Fitting a nanobody to a staphylococcal eL8/eL30/eS12/Gadd45 domain protein

How does a protein grip a surface crowded with charged and polar side chains? Water already serves those groups well, so a binder must replace the hydrogen bonds it displaces while making use of scattered nonpolar patches. We meet that problem at a largely helical site on our target, a ribosomal protein eL8/eL30/eS12/Gadd45 domain-containing protein from Staphylococcus.

Here is the target: MTKEQIFNFLGLAMRARKVKVGESVLISEIKKRNIKLVILSTDASDNAKKNIKNKCDTYHVPFRVFGTRVELGQSLGKEERVNVGVTDSGFSKKLMSMIDEYCKE

And here is our starting nanobody: EVQLVESGGGLVQAGGSLRLSCAASGFTVSSYDMYWYRQAPGKQRVVVASIGRSGSTTYSNSVKGRFTISRDNAKNTVYLQMNSLKPEDTAVYYCARDLRRTGGDPQHWGQGTQVTVSS

In silico complex, binder last:
């Protein structure tokens, strides 16, 4: 499993309109129970990670820390992104599986 | 022992060019995703470029079109060609090996090489 494979699949989710970006949008959608996975960049600040993790814990949303903000942004055809929300359970399950496989030594 | 040694930094006028080198030992650069980071005075280290195992590259918006990351597998070395340099590129530049874990800190990087761009 490579980072490129994971980012390509995230790009597919974006083209299928199953991705939300932006912290305020993401928090709003988490509260509405619309987010099935949150991906945080590895280079997000500790405070930013803690804030989003706390919202995910409260609303029972899985999260992963994966990719730099540059890599995440490029995968979506966007500027740098520190957080990404996936709204579809199928895409979310596959992405979590891919990320978990990649992070094994 | 894993080591990364950056070189090629220096003082250059705005509009100039520099080529940074990252010589790696203790591992094969083509087996890992490799990164260049920079740290401006009083700022956090931020990623500026990456090269994946497949050879795919990424660039931060601030350097896209001006910087090129590459590697020479025979020399086990990663490069950063820096063109059209600006004063805002002034920083210590660090090479780093792939952080395979989400949320992990970089495990190995060098002492860095200073780049200073005068106006």
């Amino acid at each position: 499993m490579t980072k490129e494979q994971i980012f390509n699949f995230l790009g597919l989710a974006m083209r299928a309109r199953k991705v939300k970006v932006g912290e305020s949008v993401l928090i709003s959608e988490i509260k509405k129970r619309n987010i099935k996975l949150v991906i945080l960049s590895t280079d997000a600040s500790d405070n930013a990670k803690k804030n989003i993790k706390n919202k995910c814990d409260t609303y029972h949303v899985p999260f992963r820390v994966f990719g730099t903000r540059v890599e995440l942004g490029q995968s979506l055809g966007k500027e740098e992104r520190v957080n990404v929300g996936v709204t579809d359970s199928g895409f979310s399950k596959k992405l979590m599986s891919m990320i978990d496989e990649y992070c094994k030594e | 022992e894993v080591q990364l040694v950056e070189s090629g930094g220096g003082l250059v006028q705005a509009g100039g060019s520099l080529r940074l080198s990252c010589a790696a030992s203790g591992f094969t650069v083509s087996s890992y995703d490799m990164y260049w980071y920079r740290q401006a005075p009083g700022k956090q280290r931020v990623v500026v470029a990456s090269i994946g195992r497949s050879g795919s590259t990424t660039y931060s918006n601030s350097v896209k079109g001006r910087f090129t990351i590459s590697r020479d597998n025979a020399k086990n070395t990663v490069y950063l060609q820096m063109n059209s340099l600006k004063p805002e590129d002034t920083a210590v530049y660090y090479c780093a090996r792939d952080l395979r874990r989400t949320g992990g800190d970089p495990q190995h990087w060098g002492q860095g090489t200073q780049v200073t761009v005068s106006s």

None of these binders has been made or assayed; structures and outcomes alike are computed. Numbering is sequential along each chain and follows no antibody scheme. At each step, a script mutates the best design so far, the incumbent. We begin with a nanobody that cannot be placed reliably on the target.

1. We put valine in place of Asp33, in the binder's CDR1 loop, with no trustworthy contacts to go on. Against the target, the variant is predicted to perform worse than the incumbent. It has no reliable placement either, so the structure offers no reason.

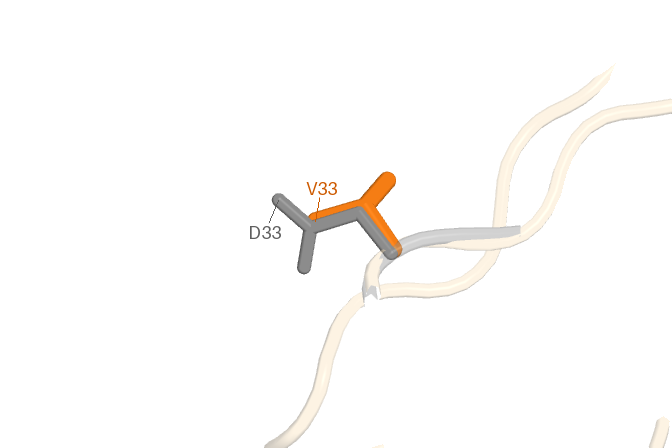
Valine (orange) in place of Asp33 (gray), overlaid; target residues, blue in close-ups, are too distant to appear here. Throughout, dashed lines are the polar contacts of just the one model drawn; the text goes by what most predictions agree on, which may be fewer bonds.

2. Next comes tyrosine in place of the same Asp33, whose partners remain unknown. This likely makes the nanobody a looser binder. Its position is still uncertain, leaving the result unexplained, and we keep aspartate.

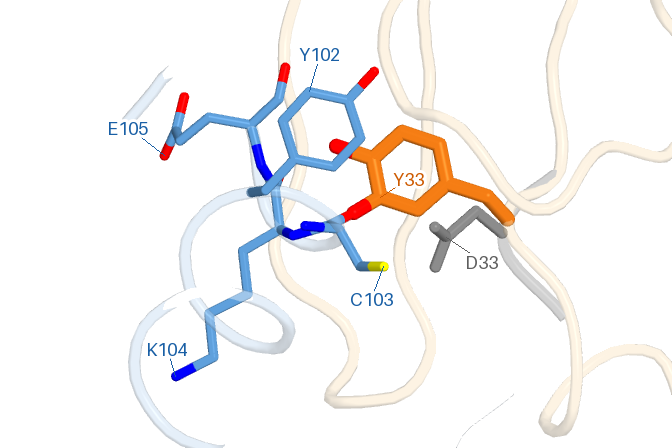
Tyrosine in place of Asp33, overlaid, with target Tyr102, Cys103, Lys104 and Glu105.

3. In CDR2, we try tyrosine in place of Gly52, which also has no dependable contacts. The computed verdict is strongly beneficial, and this becomes the incumbent. A defined complex appears, with the new tyrosine resting against target Glu4 and Glu71 and hydrogen-bonding to the latter. Its ring and hydroxyl plausibly supply an anchor that glycine cannot.

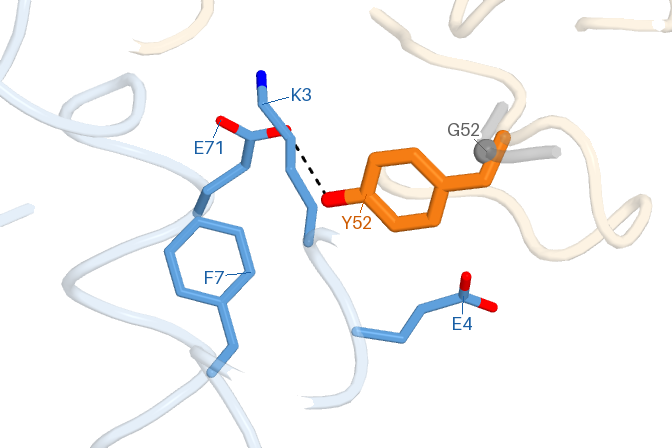
Tyrosine in place of Gly52, with target Lys3, Glu4, Phe7 and Glu71.

4. Now take serine in place of Pro106, a CDR3 residue with no lasting hold on the target. Predicted binding is improved, and we carry the mutation forward. The serine only grazes target Thr42, but binder Asp33 gains a hydrogen bond to target Tyr102, and binder Gly103 pairs backbones with target Val65. Removing proline's constraint may let the loop settle against that strand.

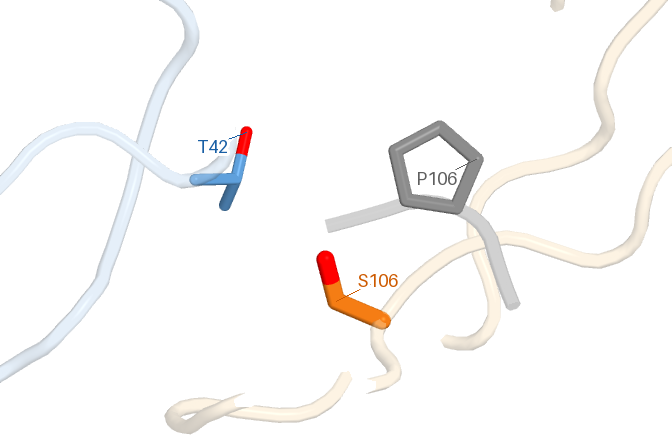
Serine in place of Pro106, overlaid, with target Thr42.

5. Consider asparagine in place of Tyr35, in CDR1. This tyrosine hydrogen-bonds to target Lys3 and Glu71 and lies against Thr68 and Glu71. According to the structural model, the mutation sharply decreases binding. Asparagine merely brushes target Thr68, and the binder shifts, taking its Val47 off target Val70 and bringing its Asp98 near the like-charged target Glu71. The shorter side chain probably cannot span the same gap.

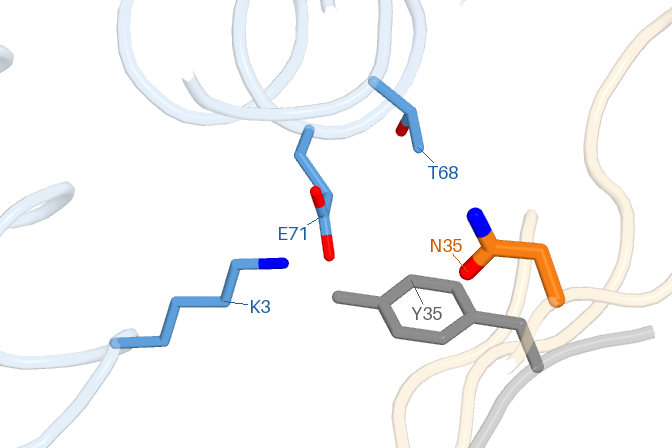
Asparagine in place of Tyr35, with target Lys3, Thr68 and Glu71.

6. We try asparagine in place of Tyr59, in CDR2, whose backbone hydrogen-bonds to target Gln74. Engineered into the incumbent, the mutation is predicted to roughly preserve binding. The bond survives, presumably because it needs no particular side chain. A tie leaves the incumbent standing.

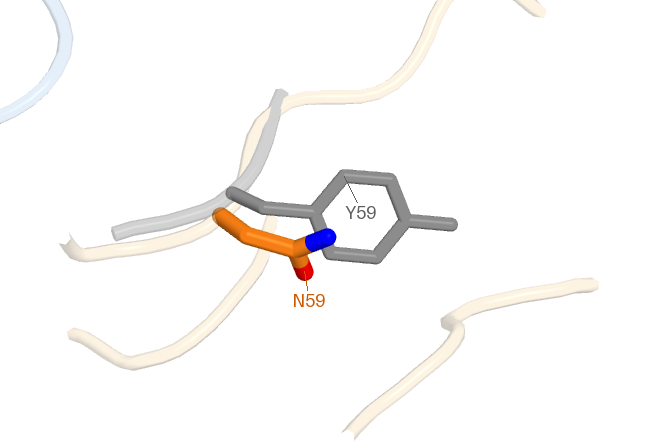
Asparagine in place of Tyr59, with no target residue near enough to draw.

7. Now we put threonine in place of Tyr35, the partner of target Lys3, Thr68 and Glu71. The variant is predicted to perform far worse than the incumbent. No reliable complex remains, suggesting that a hydroxyl is of little use here without the ring that carries it outward.

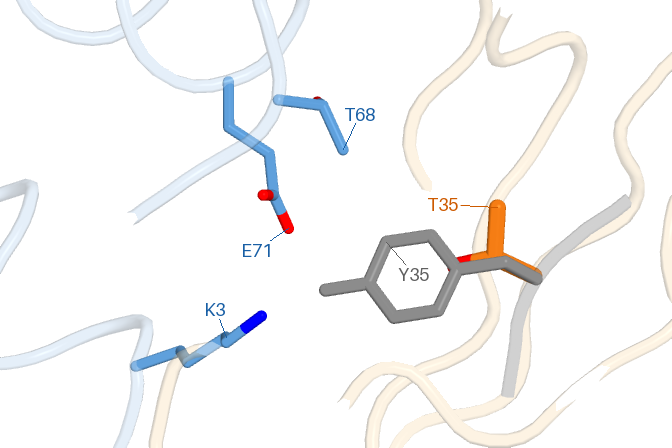
Threonine in place of Tyr35, overlaid, with target Lys3, Thr68 and Glu71.

8. What about tyrosine in place of Ser50, a CDR2 residue that just reaches target Glu71? This likely makes a looser binder. The newcomer hydrogen-bonds to target Thr68 and presses against Thr68, Val70 and Glu71, but binder Tyr35 loses its hold on both Thr68 and Glu71. The added ring seems to displace a more valuable neighbour.

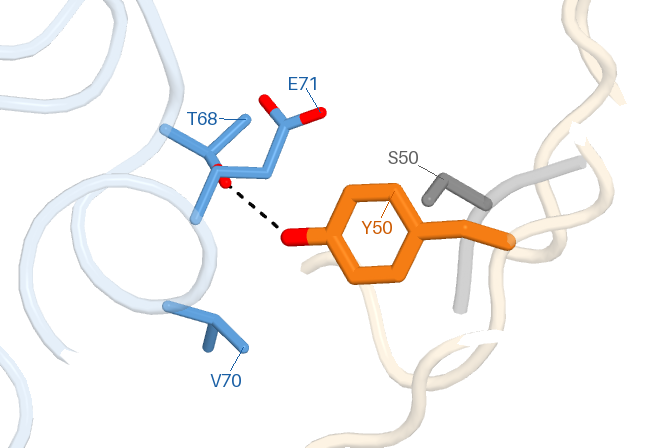
Tyrosine in place of Ser50, with target Thr68, Val70 and Glu71.

9. We try isoleucine in place of Asp33, which now hydrogen-bonds to target Tyr102. The computed verdict is inconsequential, so aspartate stays. Isoleucine and binder Asp98 settle against target Lys3, while binder Tyr52 leaves it, and hydrogen bonds to target Glu4, Gln74 and Tyr102 disappear. Gains and losses may simply cancel.

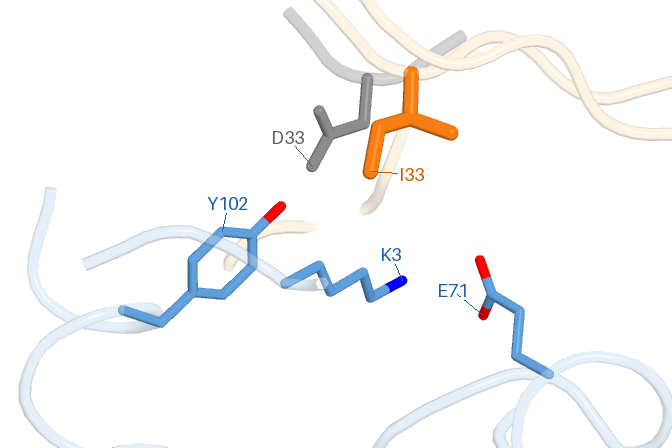
Isoleucine in place of Asp33, with target Lys3, Glu71 and Tyr102.

10. In CDR3, we put methionine in place of Gln107, which has no consistent target partner. Modelled binding is improved, and we have a new incumbent. Methionine finds no steady partner at this step either, so the contacts do not explain the gain.

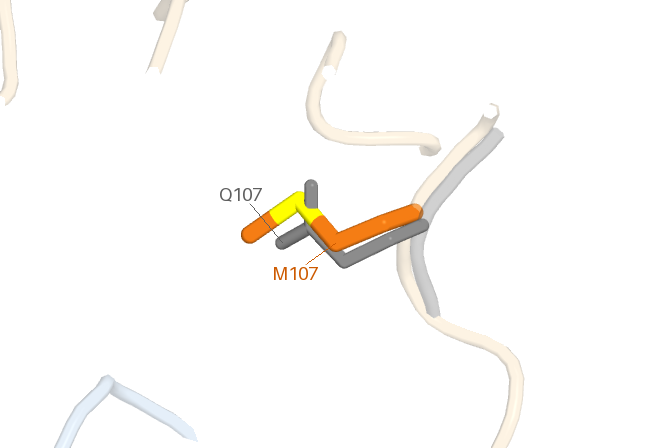
Methionine in place of Gln107, with no target residue near enough to draw.

11. Next is arginine in place of Asp33, still hydrogen-bonded to target Tyr102. According to the model, binding decreases greatly. The nanobody loses its defined placement, perhaps because a long, positive side chain fits badly beside target Lys3.

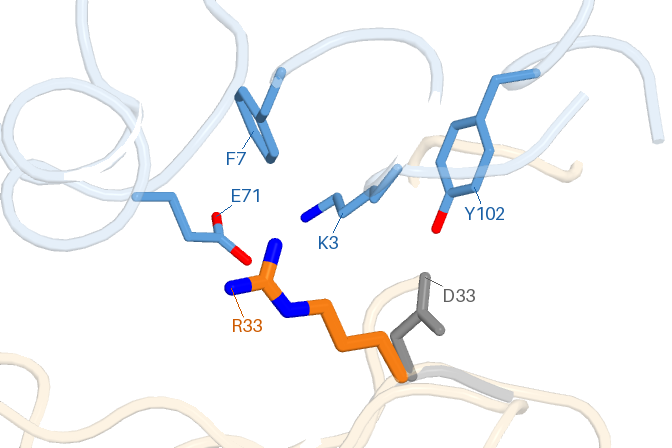
Arginine in place of Asp33, overlaid, with target Lys3, Phe7, Glu71 and Tyr102.

12. We try lysine in place of Tyr35, which links target Lys3 and Glu71 and leans on Thr68. Built into the incumbent, this mutation is expected to loosen binding severely. No convincing complex emerges. Lysine could in principle pair with the glutamate, but it lacks the ring and may repel the target's own lysine.

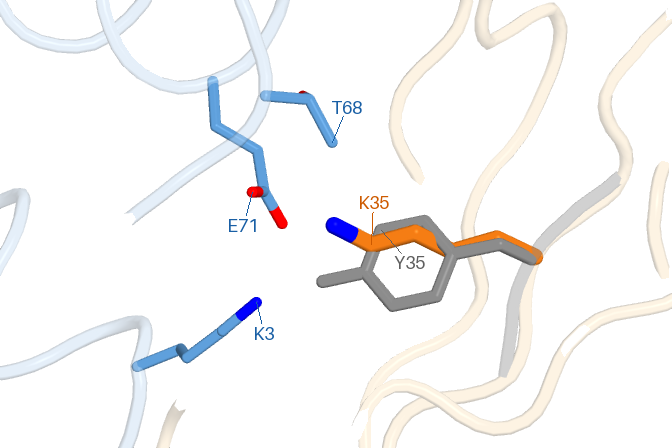
Lysine in place of Tyr35, overlaid, with target Lys3, Thr68 and Glu71.

13. Now comes arginine in place of Ser50, which lightly touches target Glu71. In the prediction, this variant performs far worse than the incumbent. It cannot be reliably positioned. Together with the tyrosine result here, that suggests too little room for a large side chain, even one of complementary charge.

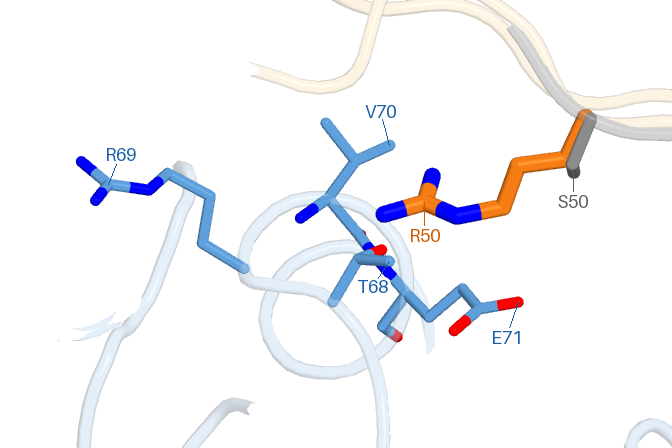
Arginine in place of Ser50, overlaid, with target Thr68, Arg69, Val70 and Glu71.

14. Take serine in place of Arg100, a CDR3 residue lying against target Tyr102 and Glu105. The binder is likely neither tighter nor looser, so arginine stays. The variant shifts, its serine skimming target Thr42, Val65, Phe66 and Cys103. Binder Asp33 gains a salt bridge to target Lys3, possibly offset by lost contacts with target Met1, Glu4 and Thr68.

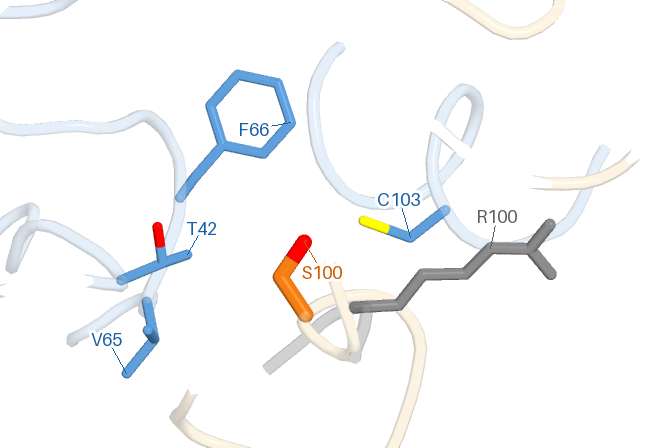
Serine in place of Arg100, overlaid, with target Thr42, Val65, Phe66 and Cys103.

15. We put lysine in place of Arg53, in CDR2, which forms a salt bridge with target Glu105 and a hydrogen bond to the backbone of target Met1. The computed verdict is neutral, and the incumbent stands. Lysine keeps only a glancing contact with that glutamate, so those two bonds may contribute little overall.

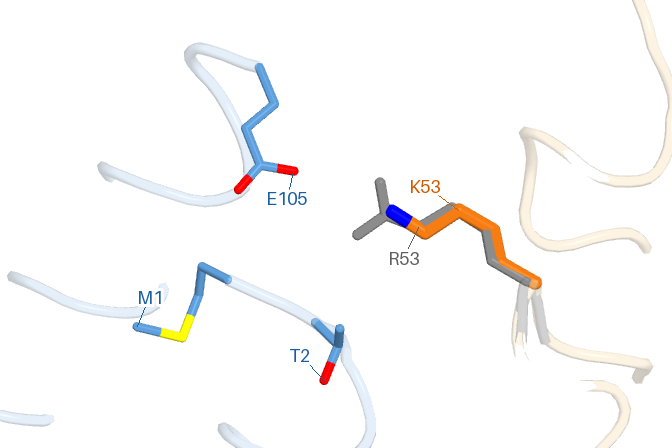
Lysine in place of Arg53, with target Met1, Thr2 and Glu105.

16. Consider serine in place of Thr58, a CDR2 residue brushing target Val70 and Gln74. Predicted binding is improved, and we keep the mutation. Serine grazes only Gln74, while binder Asp33 closes against target Lys3 and Tyr102, forming a salt bridge with the lysine. Some contacts go, including hydrogen bonds to target Met1 and Glu4. The binder may sit better, but a similar exchange brings no gain in step 14, so the cause is uncertain.

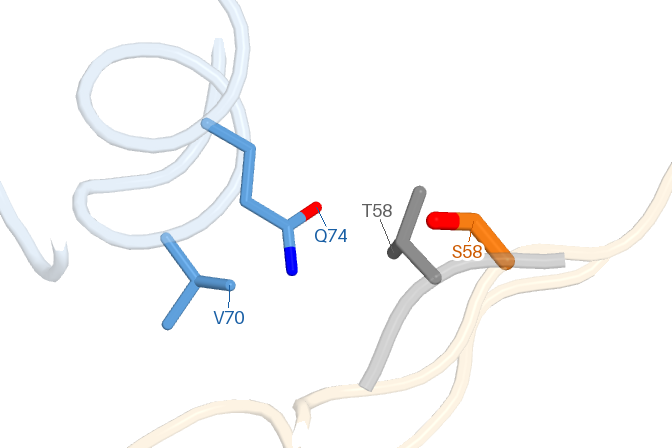
Serine in place of Thr58, with target Val70 and Gln74.

Our best design therefore carries Tyr52, Ser58, Ser106 and Met107. It is predicted to bind far better than the start, through a confidently modelled interface.

Here is its sequence: EVQLVESGGGLVQAGGSLRLSCAASGFTVSSYDMYWYRQAPGKQRVVVASIYRSGSTSYSNSVKGRFTISRDNAKNTVYLQMNSLKPEDTAVYYCARDLRRTGGDSMHWGQGTQVTVSS

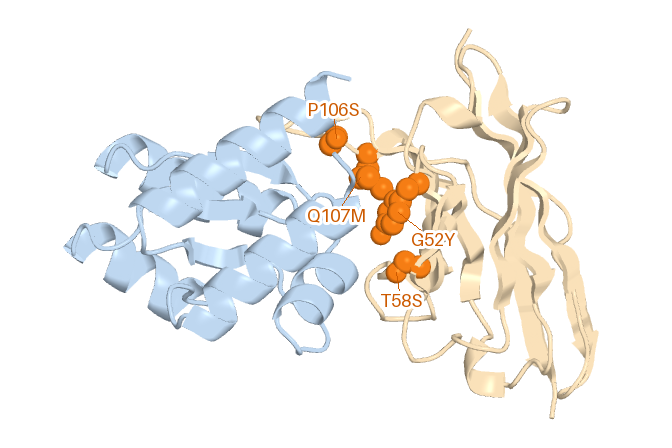
The whole final complex, with the target pale blue, the binder pale orange and side chains that differ from the start as orange spheres.

So what does this target want? The predictions favor tyrosines at binder positions 35 and 52, combining ring packing with hydrogen bonds around target Lys3, Glu4, Thr68 and Glu71. They favor serine at binder positions 50 and 58, along with Ser106 and Met107, which both end up against target Thr42. Binder Asp33 complements target Lys3 and Tyr102, though isoleucine is tolerated in an earlier design. The modelled framework also contributes, with Tyr37 on target Asp43 and Val47 on target Thr68 and Val70, but no step varies those positions.

The predictions argue against trading away binder Tyr35, adding bulk at position 50, or putting arginine at 33. On this charged surface, they favor well-placed aromatic rings with polar tips, and neighbours small enough to leave them room.